# Tuning a minibinder against a DUF1398 protein

The target is a DUF1398 domain-containing protein from Alphaproteobacteria, and the sequence used here may be one domain of it.

Target sequence: MHNHVKSIVEECSKGSEENRLNFPQVIAKLAEAGVEGYFADLRRSNKIYYLPDGTSIEMASAPVEFPVAATFDATGVETAVRQAQRSEITYRIFCESVMAAGCAGYLVSLPGRRVVYFGRTAELHVEHFPSAN

Starting design, a 79-residue minibinder: GNPYYFESQEEFSEYLLNNLEAWMEYFYPMSGLKEEADKLSDEEYAKITNRIKELIKSGEIKSFEDFEDRLAKLVEERQ

Structure prediction before any mutation:
């Protein structure tokens, strides 16, 4: 059972990094696989995918050797998100852009229909999926 | 407020059309319709997809809330 989920998670991580999958495609595949959400740690270059049963799958990400700014700039994060939404930047450039804006990581929740971007001092910027809320 | 920023209705419609099947596939499990969607034949799936495209292009779907509601209705009508 989890081997199928692990395969899907791996494809989502690699597909995103290789610009073969965009964000809607990633969350569609994760939703089909029953994944609850994931945390991307930009300083550690890894992602942890969570399942509803409390287990998780860790995937190494391609290293992004780029500093995370000490100060969190929510406007800078929002700008990068809009550029990615419009397919104006690659995933690698997106990661660098949010890191330059002080983002150390982000949490995606499929049932929560949102992404929460975190600063090094725990500031938050929330990006909701296109939903009724 | 609108959690996704679109400068115009045209930009929203273009975004949704460009990402339609991915968003449909996300919404099926999140709206509790995965089992019903899994029962659709390829022909039924295509008809629903085409109908949704028509509603986006005509302007009847103006938001992701409209999209989710109309998708659910079309899936349920095929049962």
């Amino acid at each position: 059972m989890h081997n199928h989920v692990k395969s899907i998670v791996e494809e989502c991580s690699k597909g995103s990094e290789e610009n073969r999958l965009n964000f809607p495609q990633v969350i569609a595949k994760l939703a089909e696989a029953g994944v609850e959400g994931y945390f991307a740690d930009l300083r550690r270059s890894n992602k942890i995918y969570y399942l509803p049963d409390g287990t998780s799958i860790e995937m190494a990400s391609a290293p992004v050797e780029f500093p995370v700014a000490a100060t969190f700039d929510a406007t800078g994060v929002e700008t990068a998100v809009r550029q990615a939404q419009r397919s104006e930047i690659t995933y690698r450039i997106f990661c660098e852009s949010v890191m330059a804006a002080g983002c150390a990581g982000y949490l995606v929740s499929l049932p929560g229909r949102r992404v929460v971007y975190f600063g090094r001092t725990a500031e938050l910027h929330v990006e909701h999926f296109p939903s009724a809320n | 407020g609108n959690p996704y920023y679109f400068e115009s209705q045209e930009e929203f419609s273009e975004y949704l059309l460009n990402n339609l099947e991915a968003w449909m596939e996300y919404f099926y499990p999140m709206s509790g319709l995965k089992e019903e969607a899994d029962k659709l034949s390829d022909e039924e799936y295509a008809k629903i997809t085409n109908r949704i495209k028509e509603l986006i292009k005509s302007g009847e779907i103006k938001s992701f809330e409209d999209f989710e509601d109309r998708l659910a209705k079309l899936v349920e009508e095929r049962q």

The site on the target includes a helix bearing P24, I27, A28 and E32, another bearing R82, Q85 and R86, and nearby loop and strand residues such as L110, R113, F129 and P130. The binder meets it mainly with its N-terminal loop and first helix, plus part of its fourth helix.

All structures and binding effects here come from computation rather than experiment. Each mutant makes one substitution in the best design so far and is compared with that design.

## M30H

The binder's M30, in the first helix, rests against the target's L110, and its backbone hydrogen-bonds to R113. Histidine here brings a large predicted loss. No reliable bound pose emerges, but a polar ring is plausibly a poor partner for leucine.

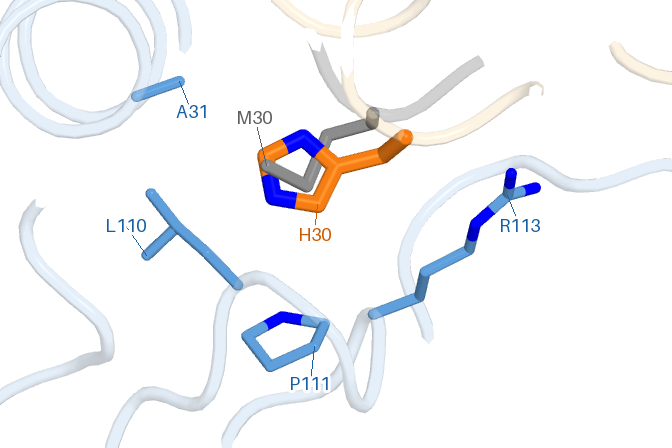
M30H near the target's L110 and R113, with the old side chain in gray, the new one in orange and target residues in blue. Only one of the repeated predictions is pictured each time, with dashes for its possible hydrogen bonds; the text counts only contacts that most of the models share.

## Y15R

Earlier in that helix, Y15 lies against the target's Q85. The arginine mutant is expected to be a much weaker binder. Its placement is uncertain, though the target's nearby R82 and R86 may make another positive charge unwelcome.

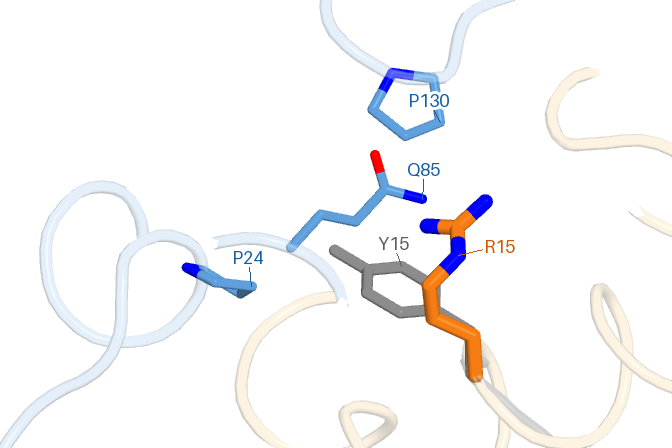
Y15R laid onto the earlier design's pose, with the target's P24, Q85 and P130.

## M30F

Phenylalanine replaces the methionine that touches the target's L110 and R113. The result is a predicted loss. The ring reaches the target's A31, L110 and P111, but the backbone bond to R113 disappears. Being hydrophobic is apparently not enough, and a rigid ring may fit poorly.

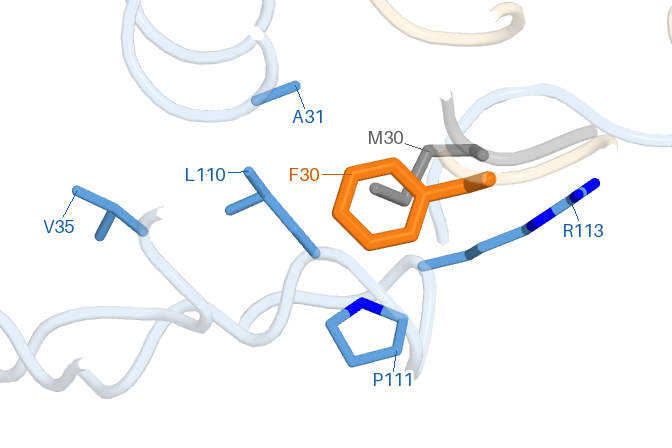
M30F with the target's A31, L110, P111 and R113.

## Y26L

Y26, in the binder's first helix, sits against the target's I27, A28, L110 and F129 and hydrogen-bonds to the L110 backbone. With leucine, the design is expected to be a far weaker binder. No dependable pose is found. Leucine probably lacks the reach for this hydrophobic patch, and it has no hydroxyl to offer.

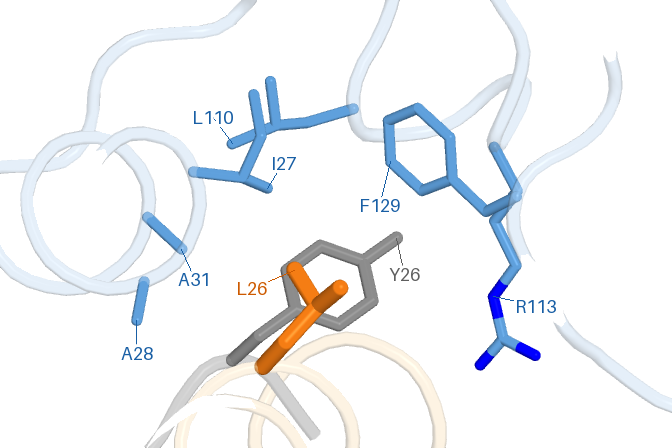
Y26L with the target's I27, A28, L110 and F129.

## P29V

P29, late in the binder's first helix, touches the target's A31. Valine gives a predicted gain and is carried forward. It lies against the target's A28 in a shifted pose, where the binder's Y5 backbone bonds to R86 and the binder's E25 comes close to the like-charged E32. Replacing proline restores a backbone NH, which may let the helix settle more comfortably.

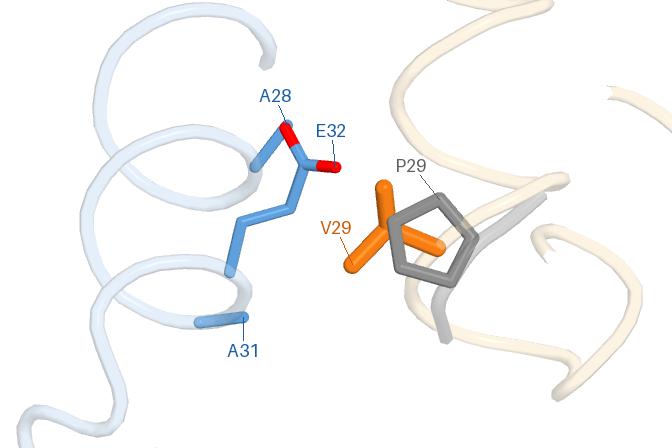
P29V with the target's A28, A31 and E32, the old binder laid onto the new pose.

## F64S

In the binder's fourth helix, F64 leans on the target's P130. Serine leaves predicted binding about the same, so phenylalanine stays. The serine still touches P130 and hydrogen-bonds to the target's F129 backbone, while a shift brings the binder's F12 onto P130. These contacts may make up for the missing ring.

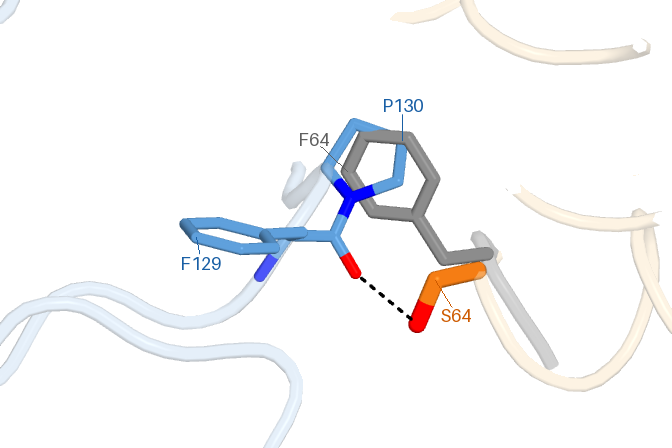
F64S with the target's F129 and P130, the old binder laid onto the new pose.

## Y15F

In the best design so far, the binder's Y15 hydrogen-bonds to the backbone of the target's Q85. Phenylalanine, which lacks only the hydroxyl, is expected to make a weaker binder. Its ring contacts the target's Q85 and P130, but the bond is gone and the pose moves. Together with Y15R, this suggests that the position prefers both ring and hydroxyl.

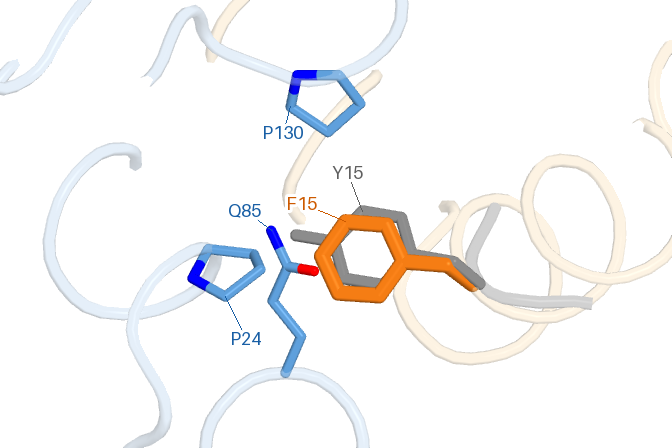
Y15F with the target's P24, Q85 and P130, the old binder laid onto the new pose.

## A22S

The binder's A22, in the first helix, touches the target's Q25. Serine produces no clear predicted change and is not kept. It contacts the target's P24 instead, and is probably close enough to alanine in size to fill the same space.

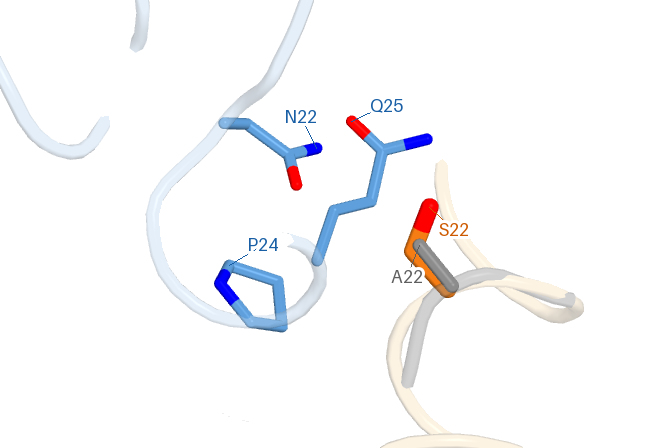
A22S with the target's N22, P24 and Q25.

## E11D

E11, early in the binder's first helix, forms a salt bridge with the target's R86. Shortening it to aspartate is a predicted loss. D11 has no lasting contact with the target, and the pose shifts. The charge is unchanged, so glutamate's extra reach seems to matter.

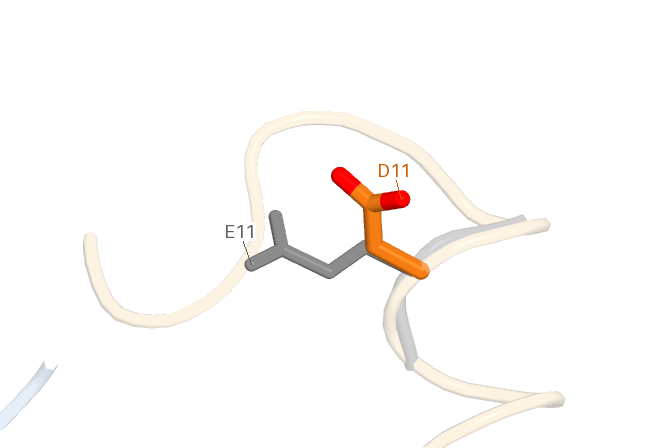
E11D, the old binder laid onto the new pose, with no target residue close enough to draw.

## E25K

The binder's E25, in the first helix, sits near the target's E32, negative beside negative. The lysine mutant is expected to be a stronger binder and becomes the best design so far. K25 lies against E32, likely turning repulsion into attraction, although no salt bridge is modelled. The pose also shifts: the binder's Y5 bonds to the target's H128 backbone, and the binder's F6 meets Q85 and P130.

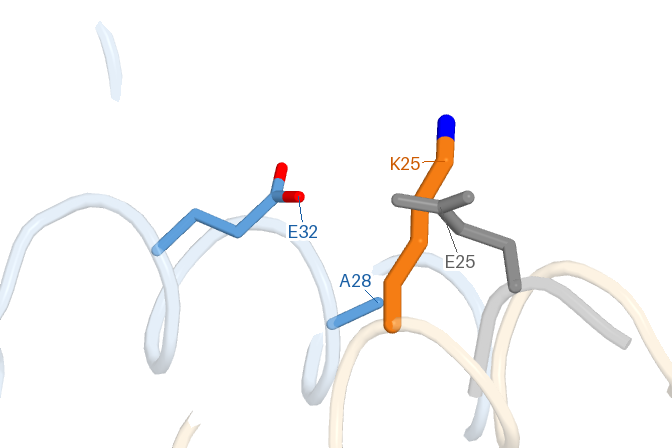
E25K with the target's A28 and E32.

## Y26V

The binder's Y26 now contacts the target's I27, L110 and F129, still bonding to the L110 backbone. Swapping in valine causes a large predicted loss. In a shifted pose, it touches only the target's I27 and A28. Like leucine, it appears too short to span the patch and cannot replace the hydrogen bond.

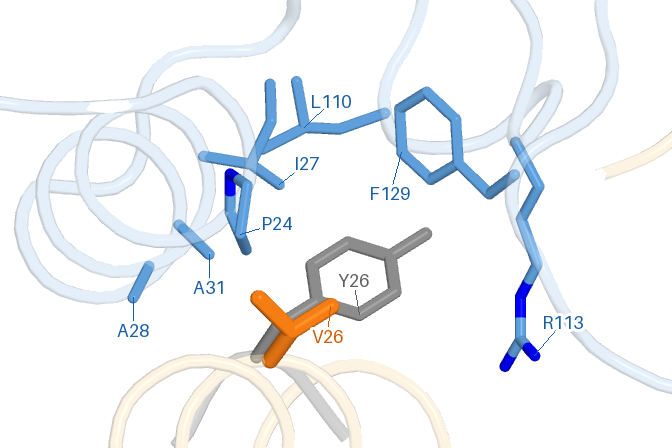
Y26V with the target's I27, A28, L110 and F129.

## Y5L

Y5, in the binder's N-terminal loop, rests on the target's R82 and E127 and hydrogen-bonds to the H128 backbone. Leucine is expected to make a weaker binder. It keeps only the R82 contact, suggesting that tyrosine's length and hydroxyl help tie the loop to the target's strand.

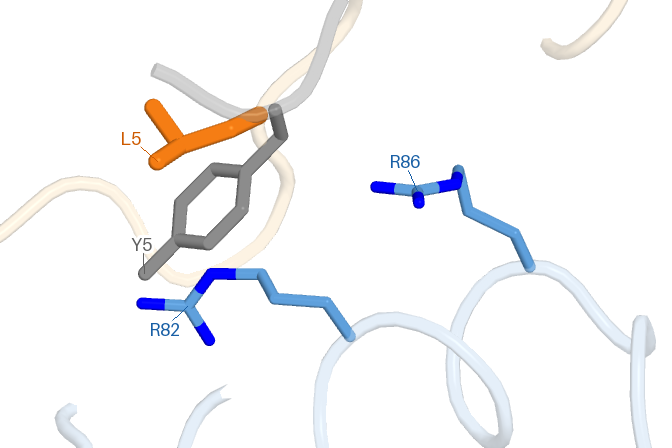
Y5L with the target's R82 and R86, the old binder laid onto the new pose.

## N19D

N19, in the binder's first helix, hydrogen-bonds to the target's N22 and touches P24. Aspartate brings a predicted loss. The hydrogen bond survives, but the P24 contact goes, and the binder's Y5 and F6 lose contacts as the pose moves. A charge may be costly at this spot, though the contacts don't settle the cause.

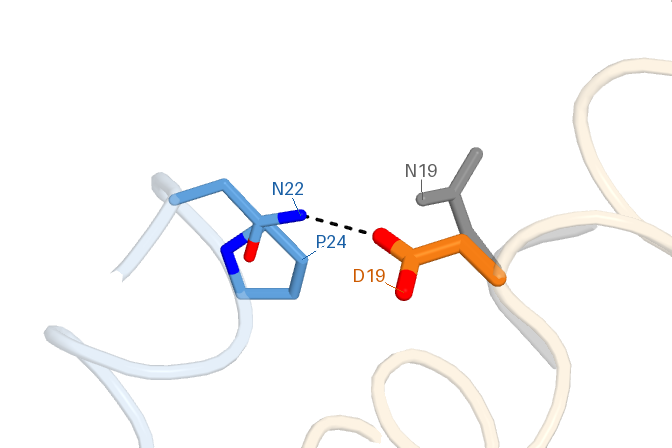
N19D with the target's N22 and P24, the old binder laid onto the new pose.

## Y5D

Aspartate replaces the binder's tyrosine that spans the target's R82, E127 and H128. This mutant is expected to be a weaker binder. The pose shifts, D5 bonds to the target's R86 only through its own backbone, and the binder's E7 loses its salt bridge with R86. Even near arginines, a negative charge seems no substitute for tyrosine's reach.

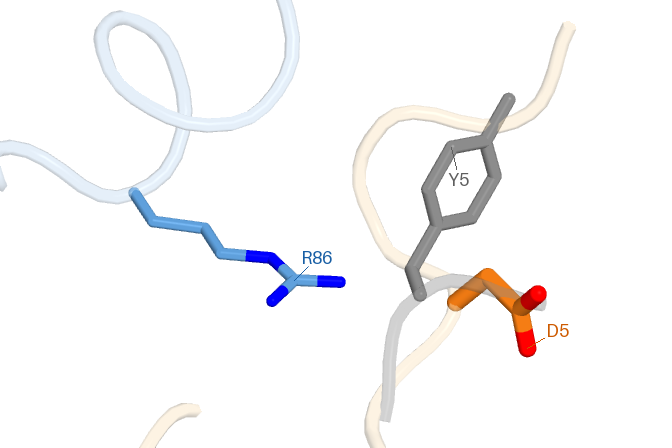
Y5D with the target's R86, the old binder laid onto the new pose.

## N2L

N2, near the tip of the binder's N-terminal loop, makes no consistent contact with the target. Leucine there is a predicted loss. It does pick up a contact with the target's S131, so the contacts leave this result unexplained.

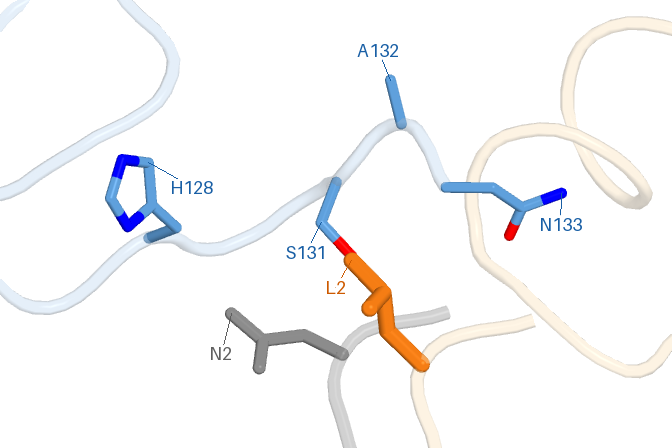
N2L with the target's H128, S131, A132 and N133.

## M30I

In the best design so far, the binder's M30 touches just the target's L110. With isoleucine, predicted binding is essentially unchanged, and methionine stays. The L110 contact holds, though the binder's F27 leaves the target's R113. Set beside histidine and phenylalanine, this points to a preference for a hydrophobic side chain without a ring.

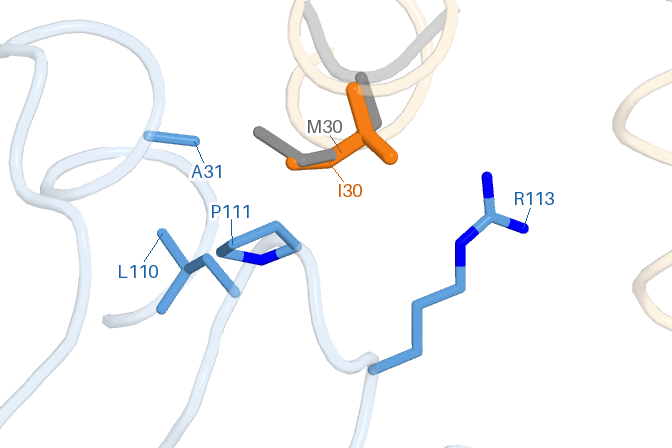
M30I with the target's A31, L110, P111 and R113.

## K25Q

The binder's K25 lies against the target's E32. With neutral glutamine, the design is expected to be a much weaker binder. Q25 touches the target's A28 instead, and the binder's V29 also loses E32. This suggests that lysine's positive charge contributes something beyond removing glutamate's repulsion.

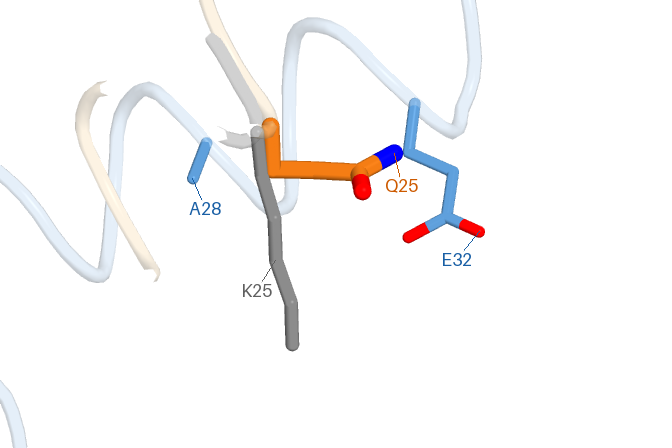
K25Q with the target's A28 and E32.

## A22W

The binder's A22 now nestles against the target's P24 and Q25. Tryptophan leads to a large predicted loss. No trustworthy pose results, most likely because the bulky ring cannot fit where the two helices meet.

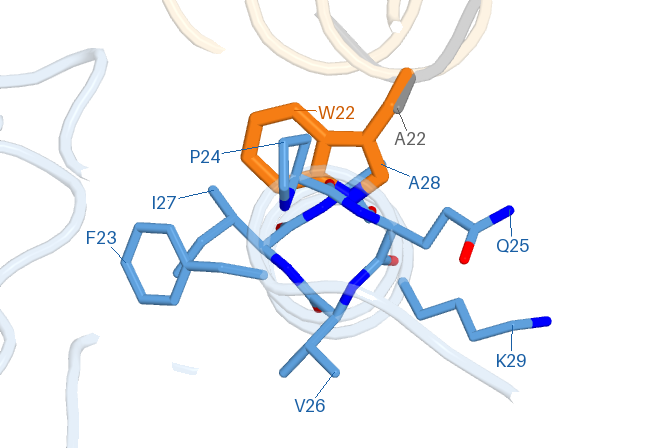
A22W laid onto the earlier design's pose, with the target's P24, Q25, A28 and their neighbors.

## A22G

Glycine removes the binder's methyl group that contacts the target's P24 and Q25. The predicted loss is large. G22 only grazes the target's P24 and A28, and glycine may also loosen the helix. With serine tolerated and tryptophan disfavored, the position seems to need a small side chain.

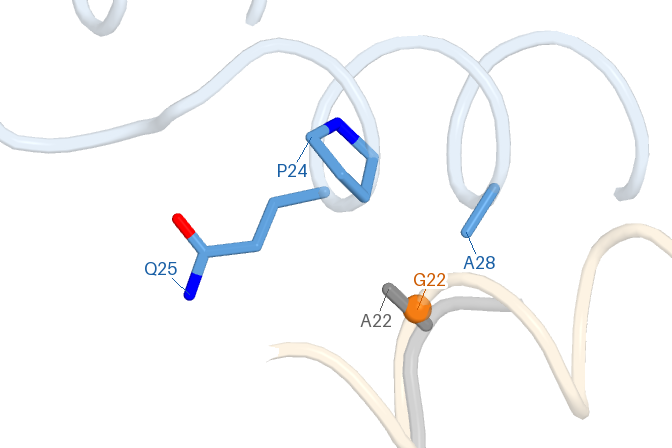
A22G with the target's P24, Q25 and A28.

## The final design: P29V + E25K

The best design overall carries P29V + E25K. It is expected to be a much stronger binder than the start, and its interface is predicted with confidence.

Final sequence: GNPYYFESQEEFSEYLLNNLEAWMKYFYVMSGLKEEADKLSDEEYAKITNRIKELIKSGEIKSFEDFEDRLAKLVEERQ

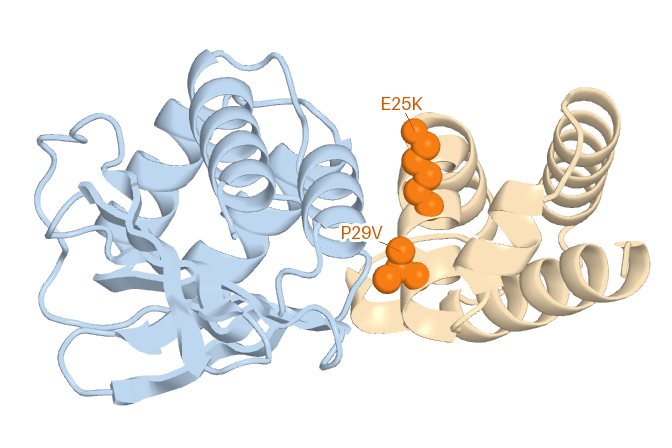
The final complex, with the target in pale blue, the binder in pale orange and the side chains that differ from the start as orange spheres.

## What this target wants

The predictions favor an interface carried by the binder's first helix and N-terminal loop. Tyrosine is preferred at binder position 26, covering the target's I27, L110 and F129, at 15, beside Q85 and P130, and at 5, reaching from R82 to H128. Each hydrogen-bonds to the target's backbone in at least some poses, and every replacement tried is a predicted loss.

Among the polar positions, the models favor lysine at binder position 25, facing the target's E32, a full-length glutamate at 11 for R86, and neutral asparagine at 19 beside N22. For close packing, they favor alanine or serine at binder position 22, valine over proline at 29, and methionine or isoleucine at 30. Position 64 accepts either phenylalanine or serine.

The predictions argue against rings at binder position 30, glycine or great bulk at 22, glutamate or glutamine at 25, and leucine at 2, where an added contact still comes with a predicted loss.